# Designing a minibinder for an exosome protein from a Euryarchaeota archaeon

Target sequence: MAQCMSIRSIHVKVIASAIDDIELISNAVSNLLHKEAELEITRSKSYHGAMQTTIEGSAKRRRDVKQVANNFPRSFFNDLINNELERRIDDSKFLHFRLDLQEFVKGNIVLVKGDGRRHPVKVRMKIESYPGQDPLTEATKFLSGLATQTTEKDEPSITGS

Starting binder sequence: QALERVAVFEIRSEDGSEIKLRIRLERIGKKLIAFVDVRGAKTEEEYELVERVTREIRRELIRLFNMPVFFLLREIN

Structure prediction before any mutation:
């Protein structure tokens, strides 16, 4: 009963433009993951030669993954389920989604829908599944559980009934 | 709320495409952040132009306010 059945690790990646403030982004990533998370920051050139910076970090311990999941508002999980969840799961059993970077640095978790954003916050979650189980089914069960499982009495209706 | 500072810039690429930048300055905690919304940039070269222009704007804002200014871009299409 205490076992988490769903997400094994969470990876966060931002490819920042040359003018973006790296420290601001790094602080936001650390706030999502864990203050002591080690971030990898690398500079590179894009295909066209523009400088860019990649900021990435992970939560891999079960306790840390659970805490990261708790940093998402419950409504976010419903948004994720209701917006093309099947397309966000790849053949390697990763759940992929993107967050709006400007909202992210403000402390807001806003799902990016569609293709029109450059430099989003890319989130990748490894799905824990048994051999033969469908990752979409397992992810849906997990996300539904998170969406309905409030941390404290946010449930509107039925305490004790 | 002494009028949130908003500036709109129009720049033209060498191909004649029109690119609009909307820059909003906001204080978040102890930081002054310029949120830049970019409309009309489509190619990597146009985005590089946007980055050059915004870097110059950043320098001017730092000089004007005599403090660090932090930038974040968002593409609006």
């Amino acid at each position: 009963m205490a076992q988490c059945m769903s997400i094994r690790s969470i990876h966060v990646k931002v490819i920042a433009s040359a003018i973006d403030d790296i420290e601001l982004i790094s602080n936001a990533v650390s706030n999502l993951l864990h203050k002591e998370a080690e971030l990898e920051i690398t500079r590179s050139k894009s295909y066209h030669g523009a400088m860019q910076t990649t900021i990435e970090g992970s939560a891999k311990r079960r306790r840390d993954v659970k805490q990261v999941a708790n940093n998402f508002p419950r409504s976010f999980f419903n948004d994720l389920i209701n917006n093309e969840l099947e397309r966000r799961i790849d053949d390697s059993k990763f759940l992929h989604f993107r967050l709006d970077l400007q909202e992210f640095v403000k402390g807001n978790i806003v799902l990016v829908k569609g293709d029109g954003r450059r430099h989003p916050v890319k989130v990748r979650m490894k799905i824990e599944s048994y051999p033969g189980q469908d990752p979409l089914t397992e992810a849906t069960k997990f996300l539904s559980g998170l969406a309905t499982q409030t941390t404290e009495k946010d449930e509107p209706s039925i305490t004790g009934s | 709320q002494a009028l949130e500072r908003v500036a709109v810039f129009e720049i033209r690429s060498e191909d004649g495409s029109e690119i609009k930048l909307r820059i909003r300055l906001e204080r978040i905690g102890k930081k002054l952040i310029a949120f830049v919304d970019v409309r009309g940039a489509k190619t990597e070269e146009e985005y590089e132009l946007v980055e050059r222009v915004t870097r110059e704007i950043r320098r001017e804002l730092i000089r004007l306010f005599n403090m660090p200014v932090f930038f974040l871009l968002r593409e609006i299409n």

All structures and binding effects described here were computed, not measured.

## Phenylalanine 35 to asparagine and glutamate 75 to tryptophan

All told, this variant was predicted to bind no differently from the starting design, which remained the incumbent. The binder's Phe35 had rested against the target's Gln102, Val105 and Lys106, whereas asparagine reached only Gln102. Trp75 kept glutamate's contact with the target's Arg118, adding a backbone hydrogen bond there and contact with His119. The gain and loss may have cancelled.

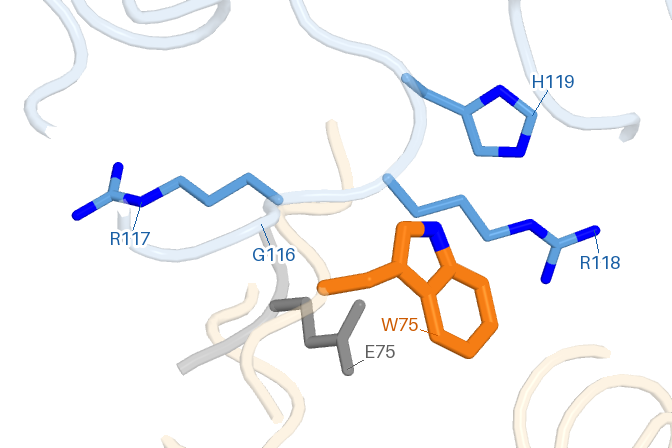
Glutamate 75 to tryptophan beside the target's Gly116, Arg117, Arg118 and His119, with the old side chain gray, the new one orange and target residues blue. In every panel, a dashed line is a polar contact in that particular model; the text follows the consensus of the predictions, so the two can differ.

## Tyrosine 47 to tryptophan

The predicted effect of this replacement was stronger binding, and the design became the incumbent. Both rings, carried on the binder's helix, lay against the target's Arg118. No new partner appeared, but tryptophan's broader face may have suited the flat, charged end of arginine better.

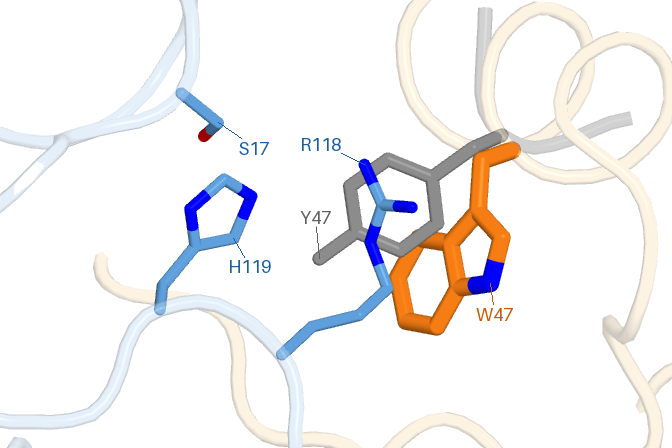
Tyrosine 47 to tryptophan, with the target's Ser17, Arg118 and His119.

## Arginine 55 to lysine and leucine 73 to isoleucine

This pair was read as a probable loss in affinity and was discarded. The binder's Arg55 had leaned on Ile19 in a target loop, which the shorter lysine only grazed. On the binder's fourth strand, Ile73 preserved leucine's contact with Ile19 and its backbone hydrogen bond to the target's Asp20. Poorer coverage of Ile19 was plausible, though neither replacement was tested alone.

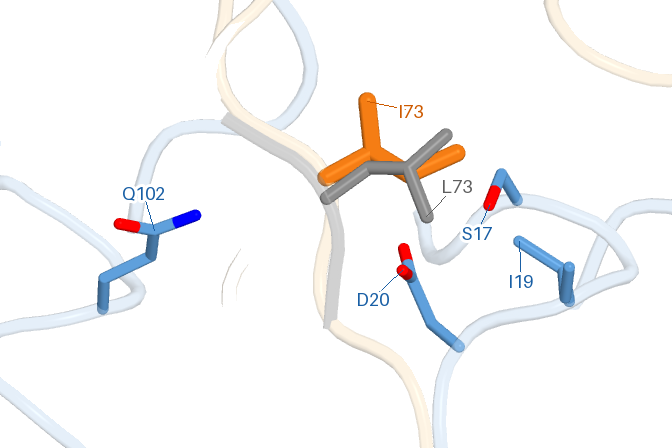
Leucine 73 to isoleucine, with the target's Ser17, Ile19, Asp20 and Gln102.

## Glutamate 26 to leucine and threonine 54 to asparagine

The binder bearing these replacements was expected to engage the target less tightly than the incumbent and was set aside. Leucine could not maintain the salt bridge from Glu26, on the binder's second strand, to the target's Lys106. Asn54, like threonine, merely brushed the target's Ile19. The lost charge pair was the more visible cost, although asparagine also favors helices poorly.

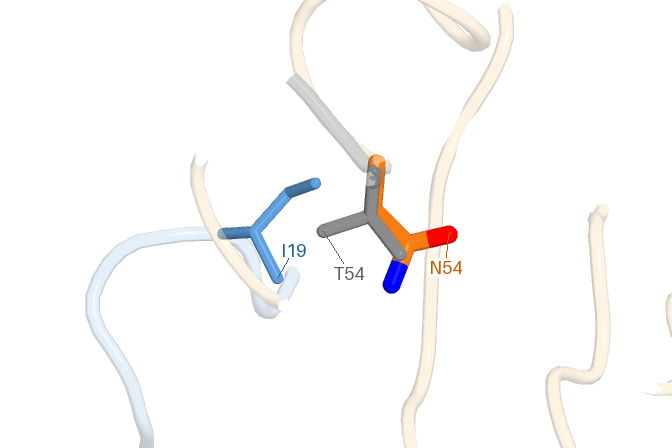
Threonine 54 to asparagine, near the target's Ile19.

## Tryptophan 47 to glutamate and threonine 54 to isoleucine

Overall, this variant was predicted to bind far more weakly, so the incumbent stood. Despite its complementary charge, Glu47 scarcely reached the target's Arg118, and the binder's Glu44 lost its salt bridge to that arginine. Ile54 gained contact with the target's Ile19, apparently too little to offset the missing ring.

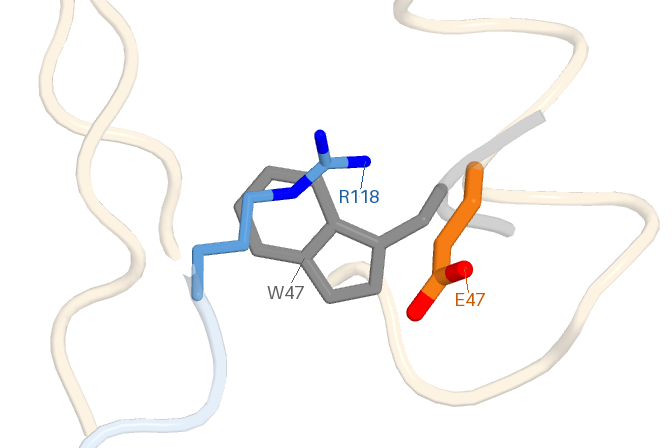
Tryptophan 47 to glutamate, with the target's Arg118.

## Leucine 73 to serine

The computed effect was much stronger binding, making this design the incumbent. Serine retained leucine's contact with the target's Ile19 and backbone bond to Asp20, while its hydroxyl added hydrogen bonds to the target's Ser17 and Asp20. A small polar group seemed to fit this loop better than a hydrocarbon.

The binder's Glu44 also gained contact with the target's Gly49, and its Glu51 with Ala18 and Ile19. The gain came despite the loss of the binder's Lys31 salt bridges to Asp21 and Glu23 and its Val36 backbone bond to Gln102.

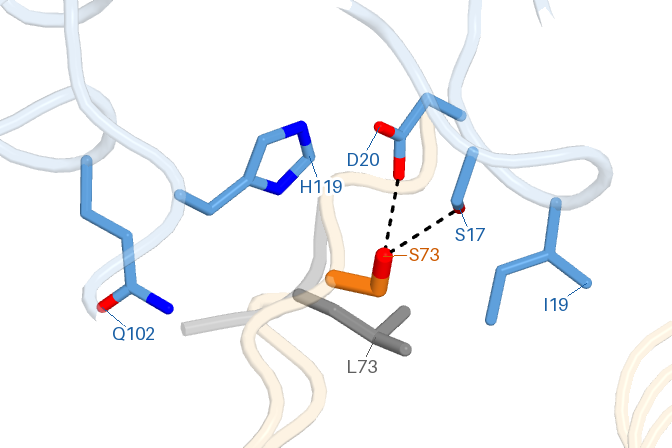
Leucine 73 to serine, with the target's Ser17, Ile19, Asp20, Gln102 and His119.

## Valine 69 to histidine

The prediction here was a large loss in affinity, and the replacement was dropped. The binder's Val69 had only skimmed the target's Asp21, and histidine found no lasting partner. Yet the binder settled in a different position, losing contacts with the target's Gly49 and Ala18 and the salt bridge from its own Arg58 to Asp21, while gaining others. Valine may have served mainly to support the fourth strand.

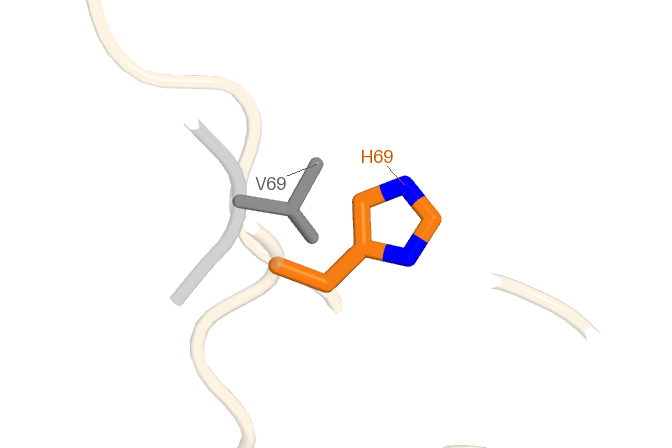
Valine 69 to histidine, with no target residue close enough to draw.

## Isoleucine 33 to valine and arginine 58 to proline

The binder carrying this pair was modelled as engaging the target far less tightly and was not kept. Val33 still met the target's Leu24, as isoleucine had. Pro58 gave up arginine's salt bridge to the target's Asp21, and the binder's Phe71 lost a backbone bond to that residue. Proline, which also disrupts helices, was the likelier cause.

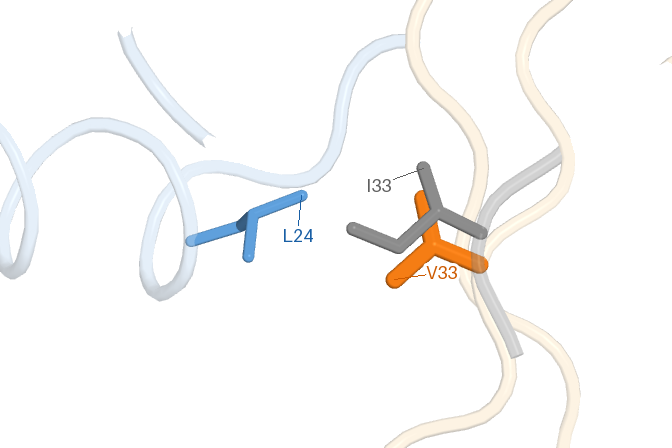
Isoleucine 33 to valine, with the target's Leu24.

## Leucine 72 to proline

On balance, this variant was predicted to bind much more weakly, leaving the incumbent in place. The binder's Leu72 had nestled among the target's Asp20, Ile25, Leu101, Gln102 and Val105. Proline kept the last two and touched Leu24, but the binder moved and its Phe71 lost a backbone bond to the target's Asp21. The short, rigid ring probably both underfilled this largely hydrophobic pocket and distorted the strand.

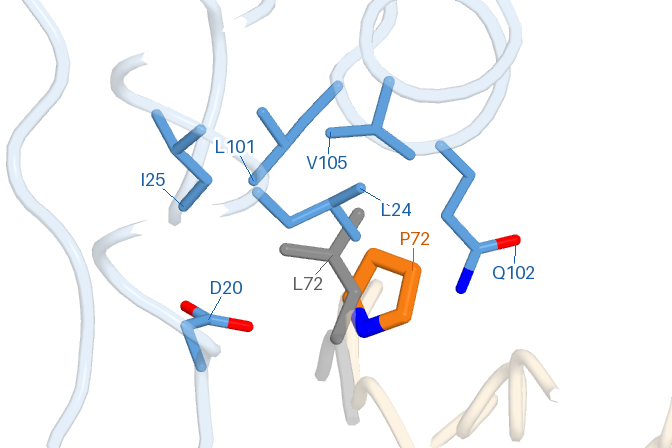
Leucine 72 to proline, with the target's Asp20, Leu24, Ile25, Leu101, Gln102 and Val105.

## Glutamate 26 to glutamine and glutamate 75 to isoleucine

The expected result was binding neither stronger nor weaker, and the incumbent stayed. Gln26 exchanged the salt bridge to the target's Lys106 for a hydrogen bond, keeping a polar link that leucine could not offer. Ile75 touched the target's His119, where glutamate had by then lacked a stable partner. Either both replacements were mild or they offset each other.

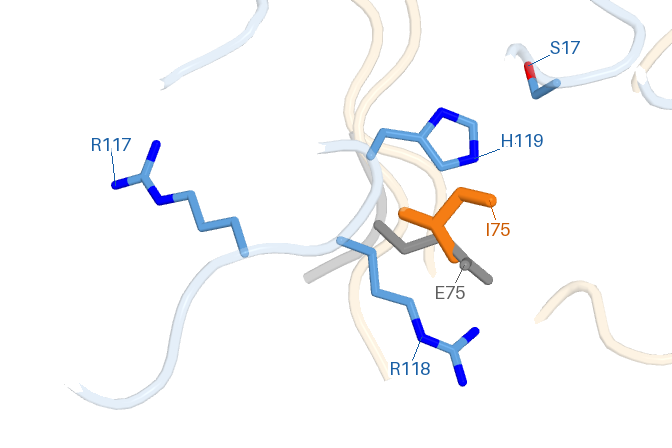
Glutamate 75 to isoleucine, with the target's Ser17, Arg117, Arg118 and His119.

## Arginine 27 to threonine

This replacement probably made no real difference to predicted affinity and was not retained. Neither side chain at this position on the binder's second strand made sustained contact with the target.

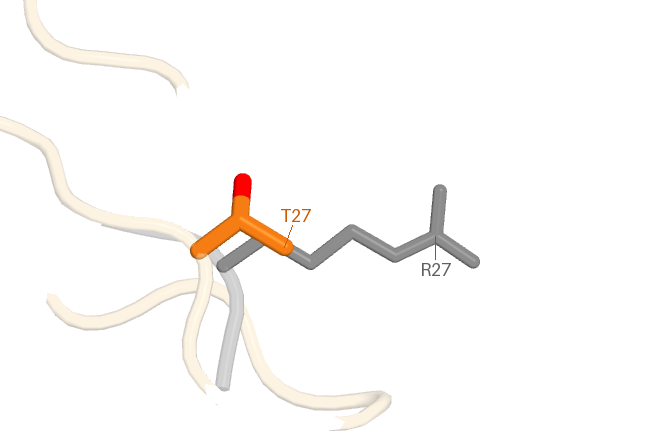
Arginine 27 to threonine, with no target residue near enough to show.

## Valine 50 to leucine and phenylalanine 70 to tyrosine

The binder with these replacements was predicted to engage the target more tightly and became the incumbent. Leu50, like valine, hardly touched the target's Ile19, and Tyr70 kept phenylalanine's contacts with the target's Asp21 and Leu24. The binder's Trp47 newly reached Ile19, but that contact had also appeared in the neutral design carrying Gln26 and Ile75. The contacts therefore did not explain the gain, and neither replacement could claim it alone.

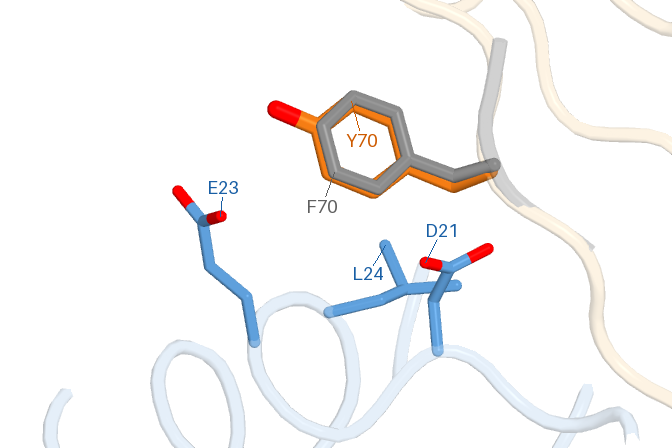
Phenylalanine 70 to tyrosine, with the target's Asp21, Glu23 and Leu24.

## Lysine 42 to arginine and glutamate 44 to alanine

All told, this variant was computed to bind about as well as the incumbent, which was kept. Both binder positions preserved their backbone hydrogen bonds to the target's His48, and Ala44 still touched Gly49. Glu44's salt bridge to the target's Lys45 vanished without evident cost, suggesting that the main chain mattered more here.

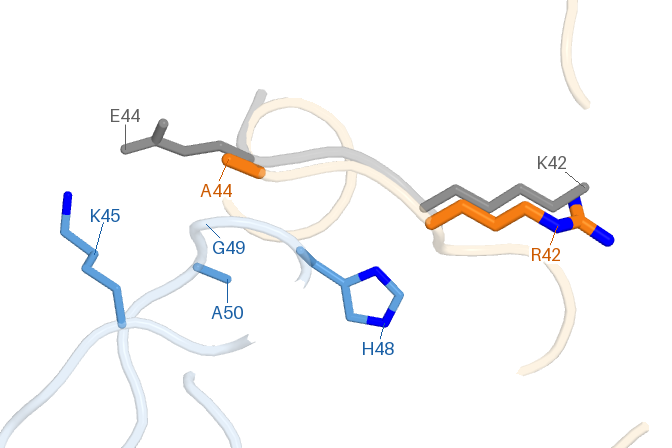
Lysine 42 to arginine and glutamate 44 to alanine, with the target's Lys45, His48, Gly49 and Ala50.

## Serine 73 to tyrosine and arginine 74 to threonine

The predicted effect was much weaker binding, and the pair was discarded. Tyr73 reached the target's His119 but surrendered serine's side-chain hydrogen bonds to Ser17 and Asp20. Thr74 formed a hydrogen bond to the target's Gln102, which arginine had only brushed. Although not isolated, the bulky ring at 73 was the natural suspect, given the earlier advantage of serine over leucine.

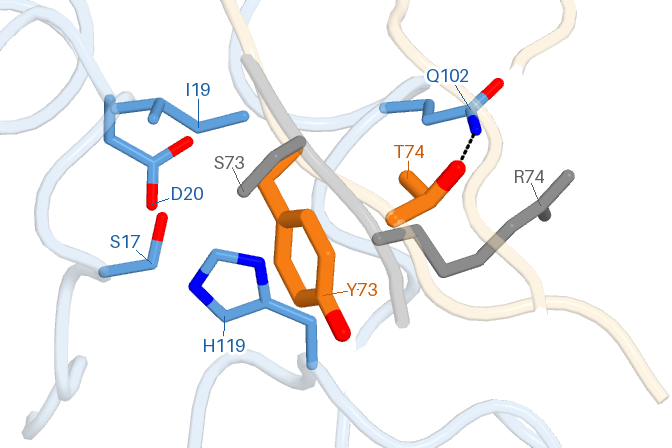
Serine 73 to tyrosine and arginine 74 to threonine, with the target's Ser17, Ile19, Asp20, Gln102 and His119.

## Isoleucine 33 to leucine

The models suggested no real change in affinity, so the incumbent remained. Both isomers, on the binder's third strand, touched the target's Leu24, which seemed to accept either hydrophobic shape.

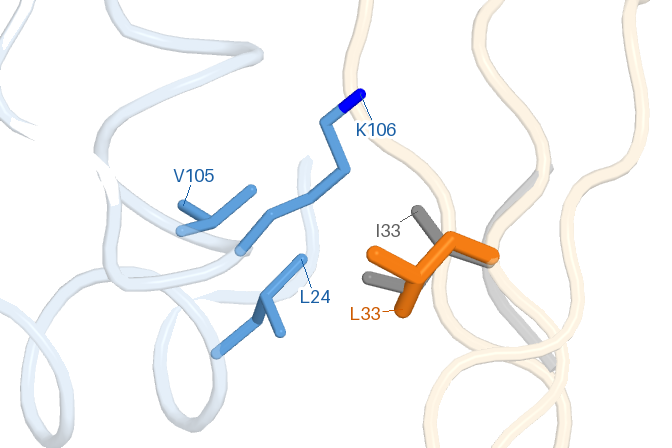
Isoleucine 33 to leucine, with the target's Leu24, Val105 and Lys106.

## Threonine 54 to valine

The binder bearing valine was expected to hold the target as tightly as the incumbent and did not displace it. These similarly shaped residues both rested against the target's Ile19, so threonine's hydroxyl appeared dispensable.

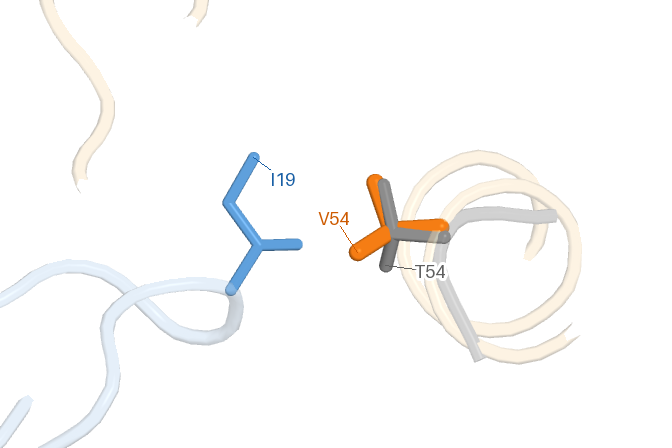
Threonine 54 to valine, with the target's Ile19.

## The final design and the target's preferences

The best design combined tyrosine 47 to tryptophan, leucine 73 to serine, valine 50 to leucine and phenylalanine 70 to tyrosine. It was predicted to bind far better than the starting design, with a confidently modelled interface.

Final binder sequence: QALERVAVFEIRSEDGSEIKLRIRLERIGKKLIAFVDVRGAKTEEEWELLERVTREIRRELIRLFNMPVYFLSREIN

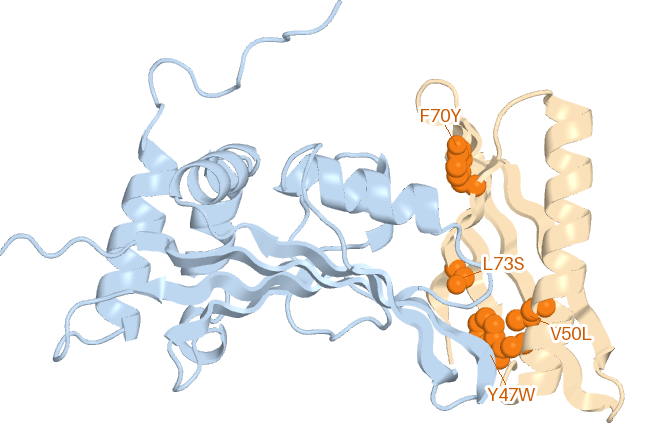
The final complex, with the target pale blue, the binder pale orange and side chains differing from the start as orange spheres.

The predictions favored a binder whose fourth strand ran along the target's loop from Ser17 to Asp21. There, binder residue 71 supplied backbone bonds to Asp21, Leu72 filled the pocket by Ile25, Leu101 and Val105, and a small hydrogen-bonding serine at 73 addressed Ser17 and Asp20. On the binder's helix, they favored a large aromatic at 47, where tryptophan ended up against the target's Ser17, Ile19, His48 and Ala50. Leu50 and Tyr70 were supported only as a pair.

Less certainly, they favored keeping the binder's Arg58 opposite Asp21, a polar residue at 26 opposite Lys106, and a hydrophobic residue at 33 against Leu24. Binder positions 27, 42, 44 and 75 appeared tolerant, and 54 accepted threonine or valine. The predictions argued against proline at 72 and histidine at 69 and, from paired replacements only, against proline at 58, glutamate at 47 and tyrosine at 73.